Designing a nanobody against AmpR

How can a binder cover exposed hydrophobic side chains while satisfying the charged and polar groups among them? That is the problem at this site on AmpR, an HTH-type transcriptional activator from Enterobacteriaceae, where leucines and phenylalanines lie beside glutamine, glutamate and arginine.

Target sequence: MSKRLPPLNALRVFDAAARHLSFTRAAEELFVTQAAVSHQIKSLEDFLGLKLFRRRNRSLLLTEEGQSYFLDIKEIFFAINRRDA

Starting nanobody: QVQLQESGGGLVQPGGSLRLSCAASGLIDSIHFMSWYRQAPGKERELVATTSSETGATQYADSVKGRFTISRDNAKNTVSLQMNSLKPEDTAVYYCNLLASVSRRPGNYWGQGTQVTVSS

Predicted starting complex, target first:
């Protein structure tokens, strides 16, 4: 992993896009445009050197790498929320 | 520990139907995705269907779209796969999969699989 961290906004965008399996629905949740979501995901994938999503017949799916990264993100969010409990 | 138990596999004629079920047991904090995968002999395991537990979003492999339906009961941590219009090409071991948080740690959990055989 690079010494540079991705922006937190990209992680929030990825989390929403994964949960909805849809950039459009993620954009609705986050109050941004679909283009903005798509841009953030592309930027995150470029940063990581990995594809997190794949498209099949207009369907959006997580790749295996995307599933692993999603679990990493949930662990990070879990740690933050543990402090608040 | 999380334990996944698949059921409902068997031998069926082409055009027939089967309903697979997967029950998750153990202390699960939350489930993120519930999915079915399959693996035929000599082939790579492939995603068949997935559902997001938080949003209800579903996605299917092209080869099963319109014939298979994934459904879930979040209160019971149970996922089912209704398989209609079965073809010999659907013959495989079917695996239940959960992306879930258990004991405050996210993880990827697999069942042992159930055989589905479509043959005349």
């Amino acid at each position: 992993m690079s010494k540079r961290l991705p922006p937190l906004n990209a992680l929030r965008v990825f989390d929403a896009a994964a949960r909805h399996l849809s950039f459009t629905r993620a954009a609705e949740e986050l109050f941004v445009t679909q283009a903005a979501v798509s841009h953030q995901i592309k930027s995150l994938e470029d940063f990581l050197g990995l594809k997190l999503f794949r498209r099949r017949n207009r369907s959006l799916l997580l790749t295996e790498e995307g599933q692993s990264y999603f679990l990493d993100i949930k662990e990070i969010f879990f740690a933050i929320n543990r402090r608040d409990a | 520990q999380v334990q996944l138990q698949e059921s409902g596999g068997g031998l069926v004629q082409p055009g027939g139907s089967l309903r697979l079920s997967c029950a998750a047991s153990g202390l699960i904090d939350s489930i993120h995705f519930m999915s079915w995968y399959r693996q035929a002999p000599g082939k790579e395991r492939e995603l068949v269907a997935t559902t997001s537990s938080e949003t209800g979003a579903t996605q299917y492999a092209d080869s099963v779209k319109g014939r298979f339906t994934i459904s879930r009961d979040n209160a019971k941590n149970t996922v089912s796969l209704q398989m209609n219009s079965l073809k010999p090409e659907d013959t495989a071991v079917y695996y239940c999969n959960l992306l879930a948080s258990v004991s405050r740690r996210p993880g990827n959990y697999w069942g042992q699989g159930t055989q589905v055989t479509v043959s005349s």

Every structure here, and every gain, loss or tie in binding, is computed rather than measured. Numbering runs sequentially along each chain, with no antibody scheme. Each round changes the current lead, initially the starting nanobody, and is compared with it. Residues belong to the binder unless assigned to the target.

1. Does T50S improve or worsen predicted binding? It worsens it. T50, in CDR2, only grazes target L21 and L61, and serine, lacking its methyl group, keeps no stable contact. Framework L47 also leaves target L61, and Q59 loses its hydrogen bond and packing with target S59. The methyl may help position these neighbours.

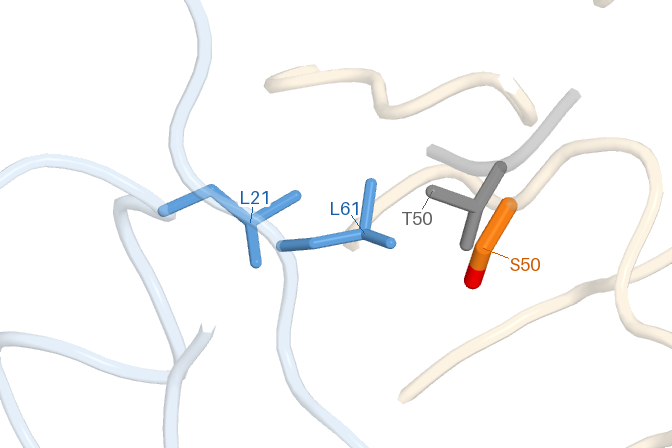
T50S is shown near target L21 and L61, with the old side chain gray, the new one orange and target residues blue. Here and below, any dashes link polar atoms that lie close in one sampled model; the discussion ignores those that don't recur across predictions.

2. Does T50L+A57T improve binding, or is it a liability? It is a predicted liability. L50 now rests against target L21, but position 57, also in CDR2, trades its packing on target H20 and L21 for a hydrogen bond to target R25. Q59 again loses target S59. An exposed hydrogen bond may repay lost packing poorly, though either change could be responsible.

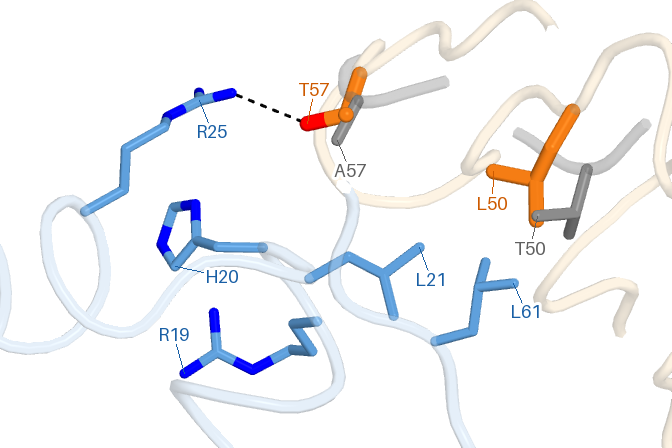
T50L+A57T is shown with target R19, H20, L21, R25 and L61.

3. Is the G107M variant expected to bind worse than the current lead? Yes, worse. Glycine and methionine at this CDR3 position both just brush target L71, so the contacts do not explain the drop.

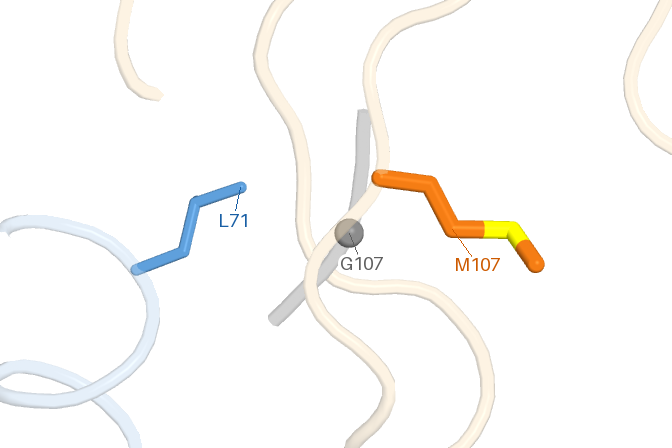
G107M is shown beside target L71.

4. Does L99I bring about stronger binding than the current lead's? Yes, stronger binding is predicted, and the change is carried forward. Both isomers lie against target Q67 and L71 from CDR3, but isoleucine branches nearer the backbone, which may adjust the surrounding fit. In CDR1, F33 exchanges target L21 for target A18 and Q67, while S35 replaces framework Y37 as a hydrogen-bond partner of target Q67. L47 loses target L61.

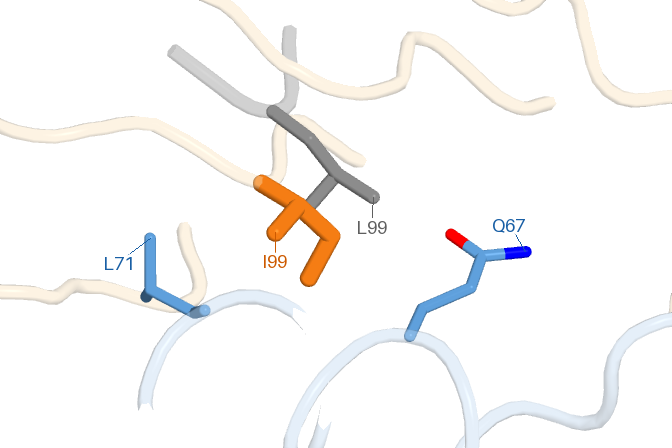
L99I is shown with target Q67 and L71.

5. Is S30R+A100G likely to harm binding? No, it is predicted to help, and both changes join L99I in the current lead. S30, in CDR1, has no lasting target contact, whereas the long, positive arginine forms a salt bridge with target E75 and lies against target F78. Position 100, in CDR3, skims target L71 before and after. Arginine offers the visible explanation, but the pair does not separate the contributions.

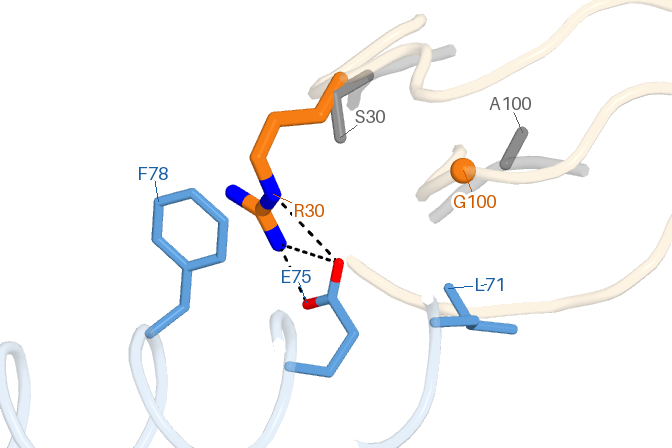
S30R+A100G is shown with target L71, E75 and F78.

6. T55V+P106E: good idea or bad idea for binding? Bad idea; computed binding drops. Valine lacks the hydroxyl of CDR2's T55 and loses both the hydrogen bond to the backbone of target R19 and the packing there, keeping target H20. In CDR3, E106 retains target L71 but loses proline's contact with target E75, perhaps through charge repulsion. R30 also leaves target F78, and new framework contacts with target L61 and R56 do not compensate.

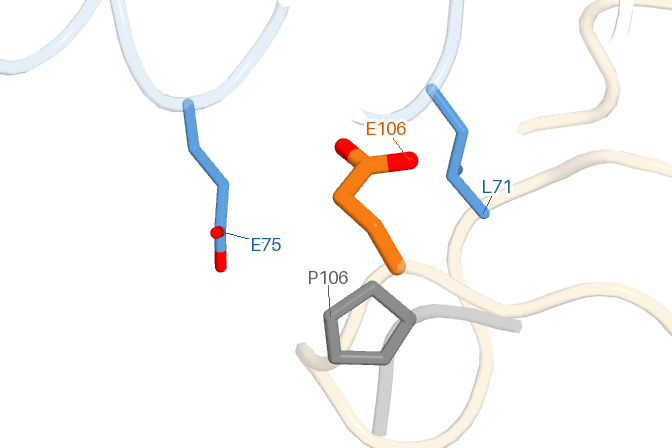
P106E is shown with target L71 and E75.

7. Does F33T+R104Y improve or worsen modelled binding? It worsens it greatly, and no reliable bound arrangement emerges. In the current lead, the F33 ring nestles among target A18, L62, Q67 and F70, while R104 in CDR3 has no consistent partner. Threonine is probably too small to fill that space, although tyrosine may contribute to the loss.

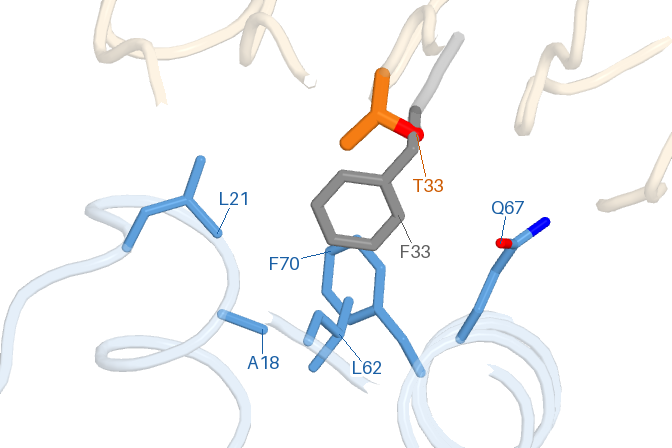
F33T is shown with target A18, L21, L62, Q67 and F70.

8. Does G100I improve binding, or is it a liability? It is a large predicted liability. Isoleucine, like glycine, hardly reaches target L71. Elsewhere, R104 takes over from R30 against target F78, and S52 in CDR2 loses target L21. A bulky, branched residue may reshape CDR3 and disturb the wider interface.

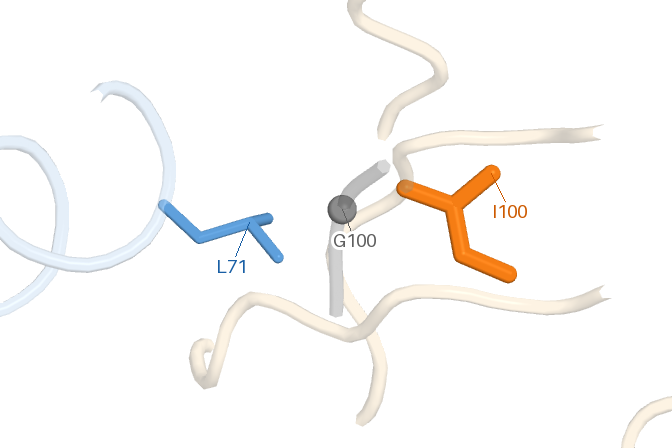
G100I is shown beside target L71.

9. Is the G107E variant worse at binding than the current lead? Yes, it is predicted to be worse. Contact with target L71 stays marginal, and R30 loses target F78. Since uncharged methionine also fares worse here, the loop may need glycine's small size or backbone freedom.

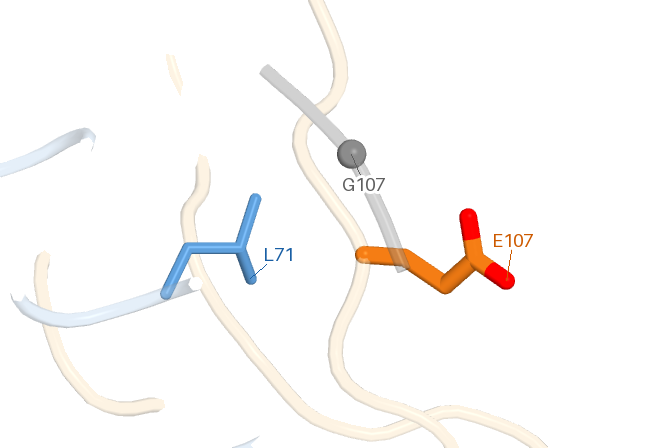
G107E is shown beside target L71.

10. Does R30W+A57F bring about stronger binding? No, predicted binding weakens sharply, and the complex cannot be modelled with confidence. Tryptophan cannot reproduce R30's salt bridge to target E75, and phenylalanine may crowd the spot where A57 meets target H20 and L21. Both explanations remain inferences.

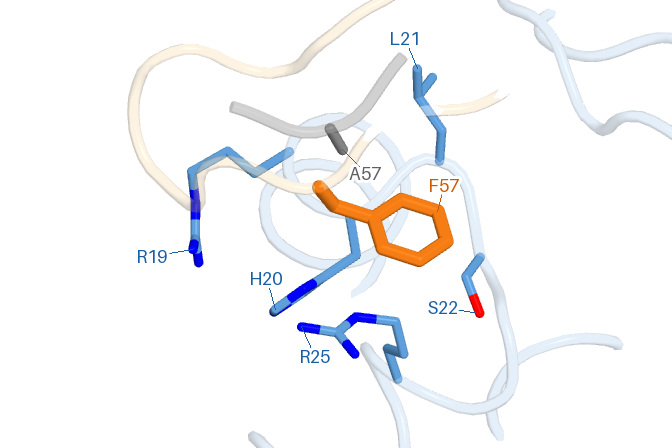
A57F is shown with target R19, H20, L21, S22 and R25.

11. Is T50S+G107A likely to harm binding? Yes, harm is predicted. In the current lead T50 hydrogen-bonds to target Q67, and serine preserves that bond. Position 107 still only grazes target L71. Framework D62 gains target R56, while R30 loses target F78. The result echoes earlier losses at both positions without showing which matters more.

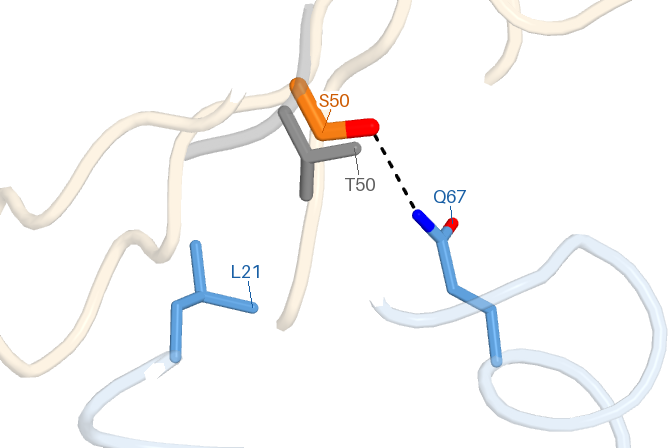
T50S is shown with target L21 and Q67.

12. Q59R: good idea or bad idea for binding? Bad idea; computed affinity falls steeply. Q59, in CDR2, lies across target L21, L61 and L62 and hydrogen-bonds to the backbone of target L62. Arginine bonds instead to the backbone of target L21 and L60. F33 loses target A18 and Q67, and R30 loses target F78. The longer side chain may satisfy its own bonds by shifting the binder into a poorer overall fit.

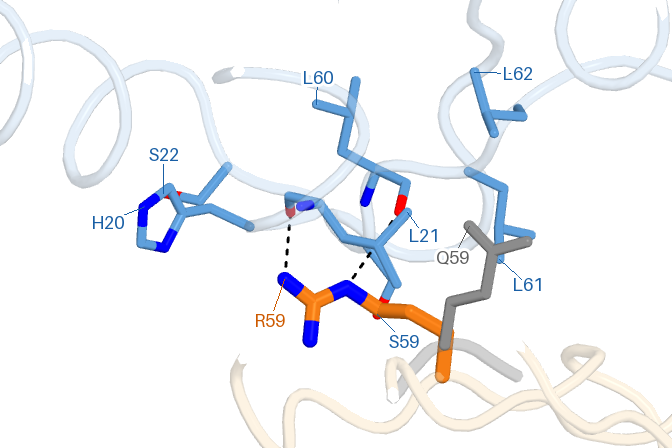
Q59R is shown with target H20, L21, S22, S59, L60, L61 and L62.

13. Does F33P+P106V improve or worsen predicted binding? It worsens it severely, leaving no trustworthy model of the complex. Proline removes the aromatic ring from beside target L62 and F70 and restricts the backbone, while valine replaces a rigid residue resting on target L71 and E75. Either could upset the fit.

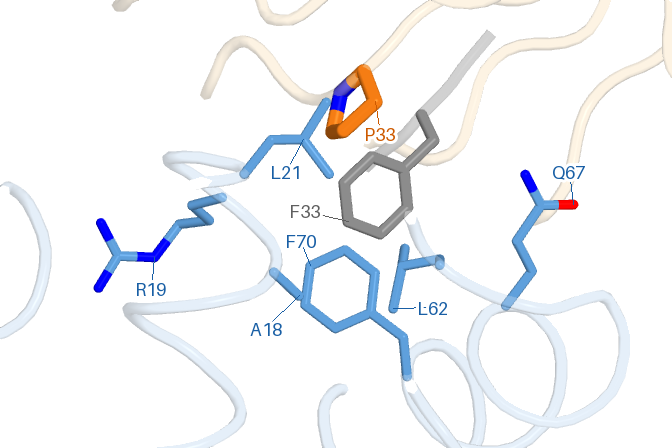
F33P is shown with target A18, R19, L21, L62, Q67 and F70.

14. Does S35R+G100R improve binding, or is it a liability? It is a major liability in the prediction. R35 keeps serine's hydrogen bond to target Q67, and R100 remains at the fringe of target L71. However, F33 slips from target A18 and Q67 toward target L21, and Y37 loses target E64. Two large side chains seem hard to accommodate where small ones suffice.

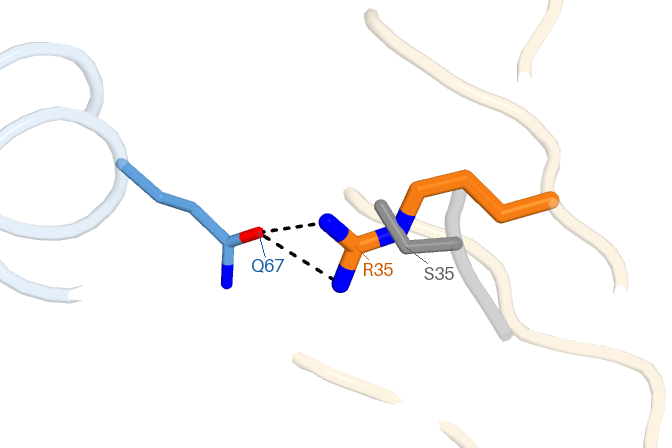
S35R is shown beside target Q67.

15. Is the R30Y+F33Y variant worse at binding than the current lead? No, their predicted binding is comparable, and the current lead stays. Y30 replaces the salt bridge to target E75 with a hydrogen bond and lies against target L71 and F78. Y33 keeps the ring contacts with target L62, Q67 and F70 and hydrogen-bonds to the backbone of target A18. N108 gains a hydrogen bond to target E64, while E54 loses its salt bridge to target R19. Gains and losses appear to balance.

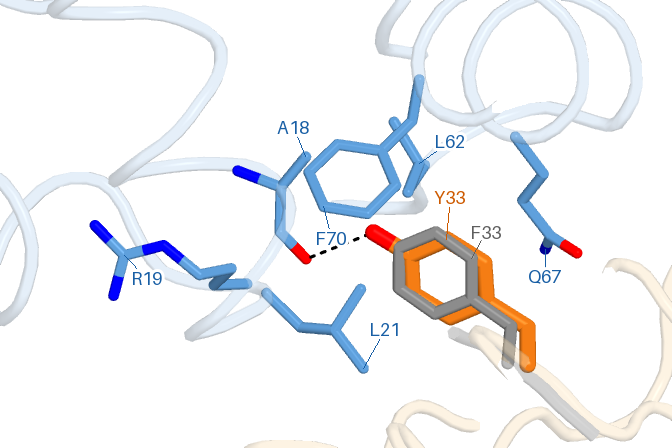
F33Y is shown with target A18, R19, L21, L62, Q67 and F70.

16. Does F33L+R104K bring about stronger binding? No, modelled binding is far weaker. Leucine holds target Q67 and F70 but misses target A18 and L62. K104 meets target F78 as R30 leaves it, S52 loses target L21, and framework W110 loses target E64. Hydrophobicity alone seems insufficient at position 33, although lysine's effect is not isolated.

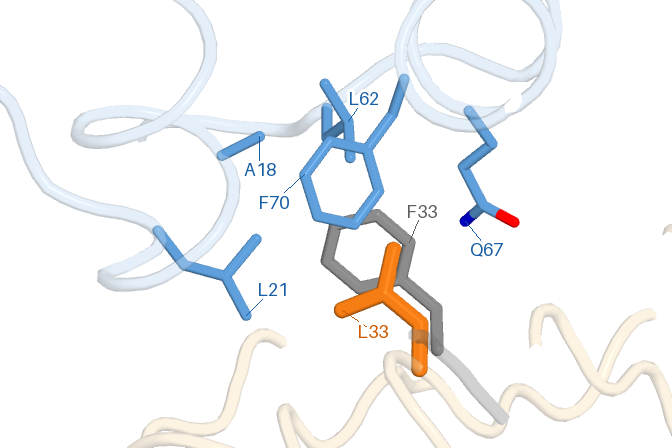
F33L is shown with target A18, L21, L62, Q67 and F70.

The best design overall is S30R+L99I+A100G. It has a confidently modelled interface and is predicted to bind far better than the starting nanobody.

Final sequence: QVQLQESGGGLVQPGGSLRLSCAASGLIDRIHFMSWYRQAPGKERELVATTSSETGATQYADSVKGRFTISRDNAKNTVSLQMNSLKPEDTAVYYCNLIGSVSRRPGNYWGQGTQVTVSS

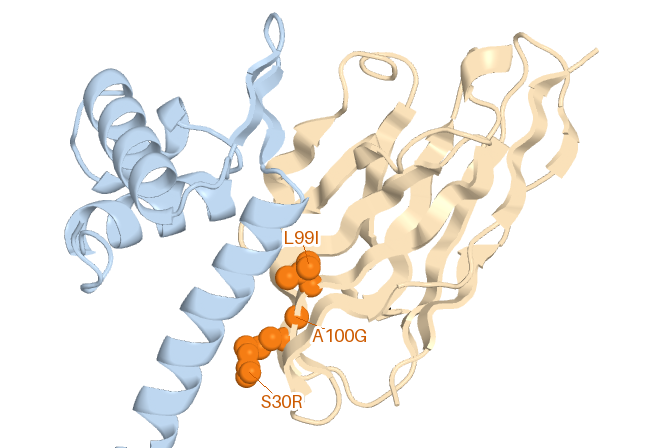
The final complex is shown with the target pale blue, the binder pale orange and the side chains of S30R+L99I+A100G as orange spheres.

For this target, the predictions favor an aromatic ring at binder position 33, against target A18, L62, Q67 and F70. Phenylalanine serves and tyrosine appears tolerated, whereas every non-aromatic replacement tried fares far worse, always alongside a second change. Nearby, they favor isoleucine over leucine at 99, with small polar S35 and T50 bonding to target Q67. Position 30 seems to suit a side chain that offers both a polar partner for target E75 and a surface for target F78, as arginine and tyrosine do.

The favored design also keeps T55 bonded to the backbone of target R19, compact A57 against target H20 and L21, Q59 along the target strand, and P106 on target L71 and E75. The predictions argue against replacing glycine at 100 or 107 or putting arginine at 59 and, less certainly, against bulk at 35 or 57. A new contact is worth having only when it outweighs what it disturbs elsewhere.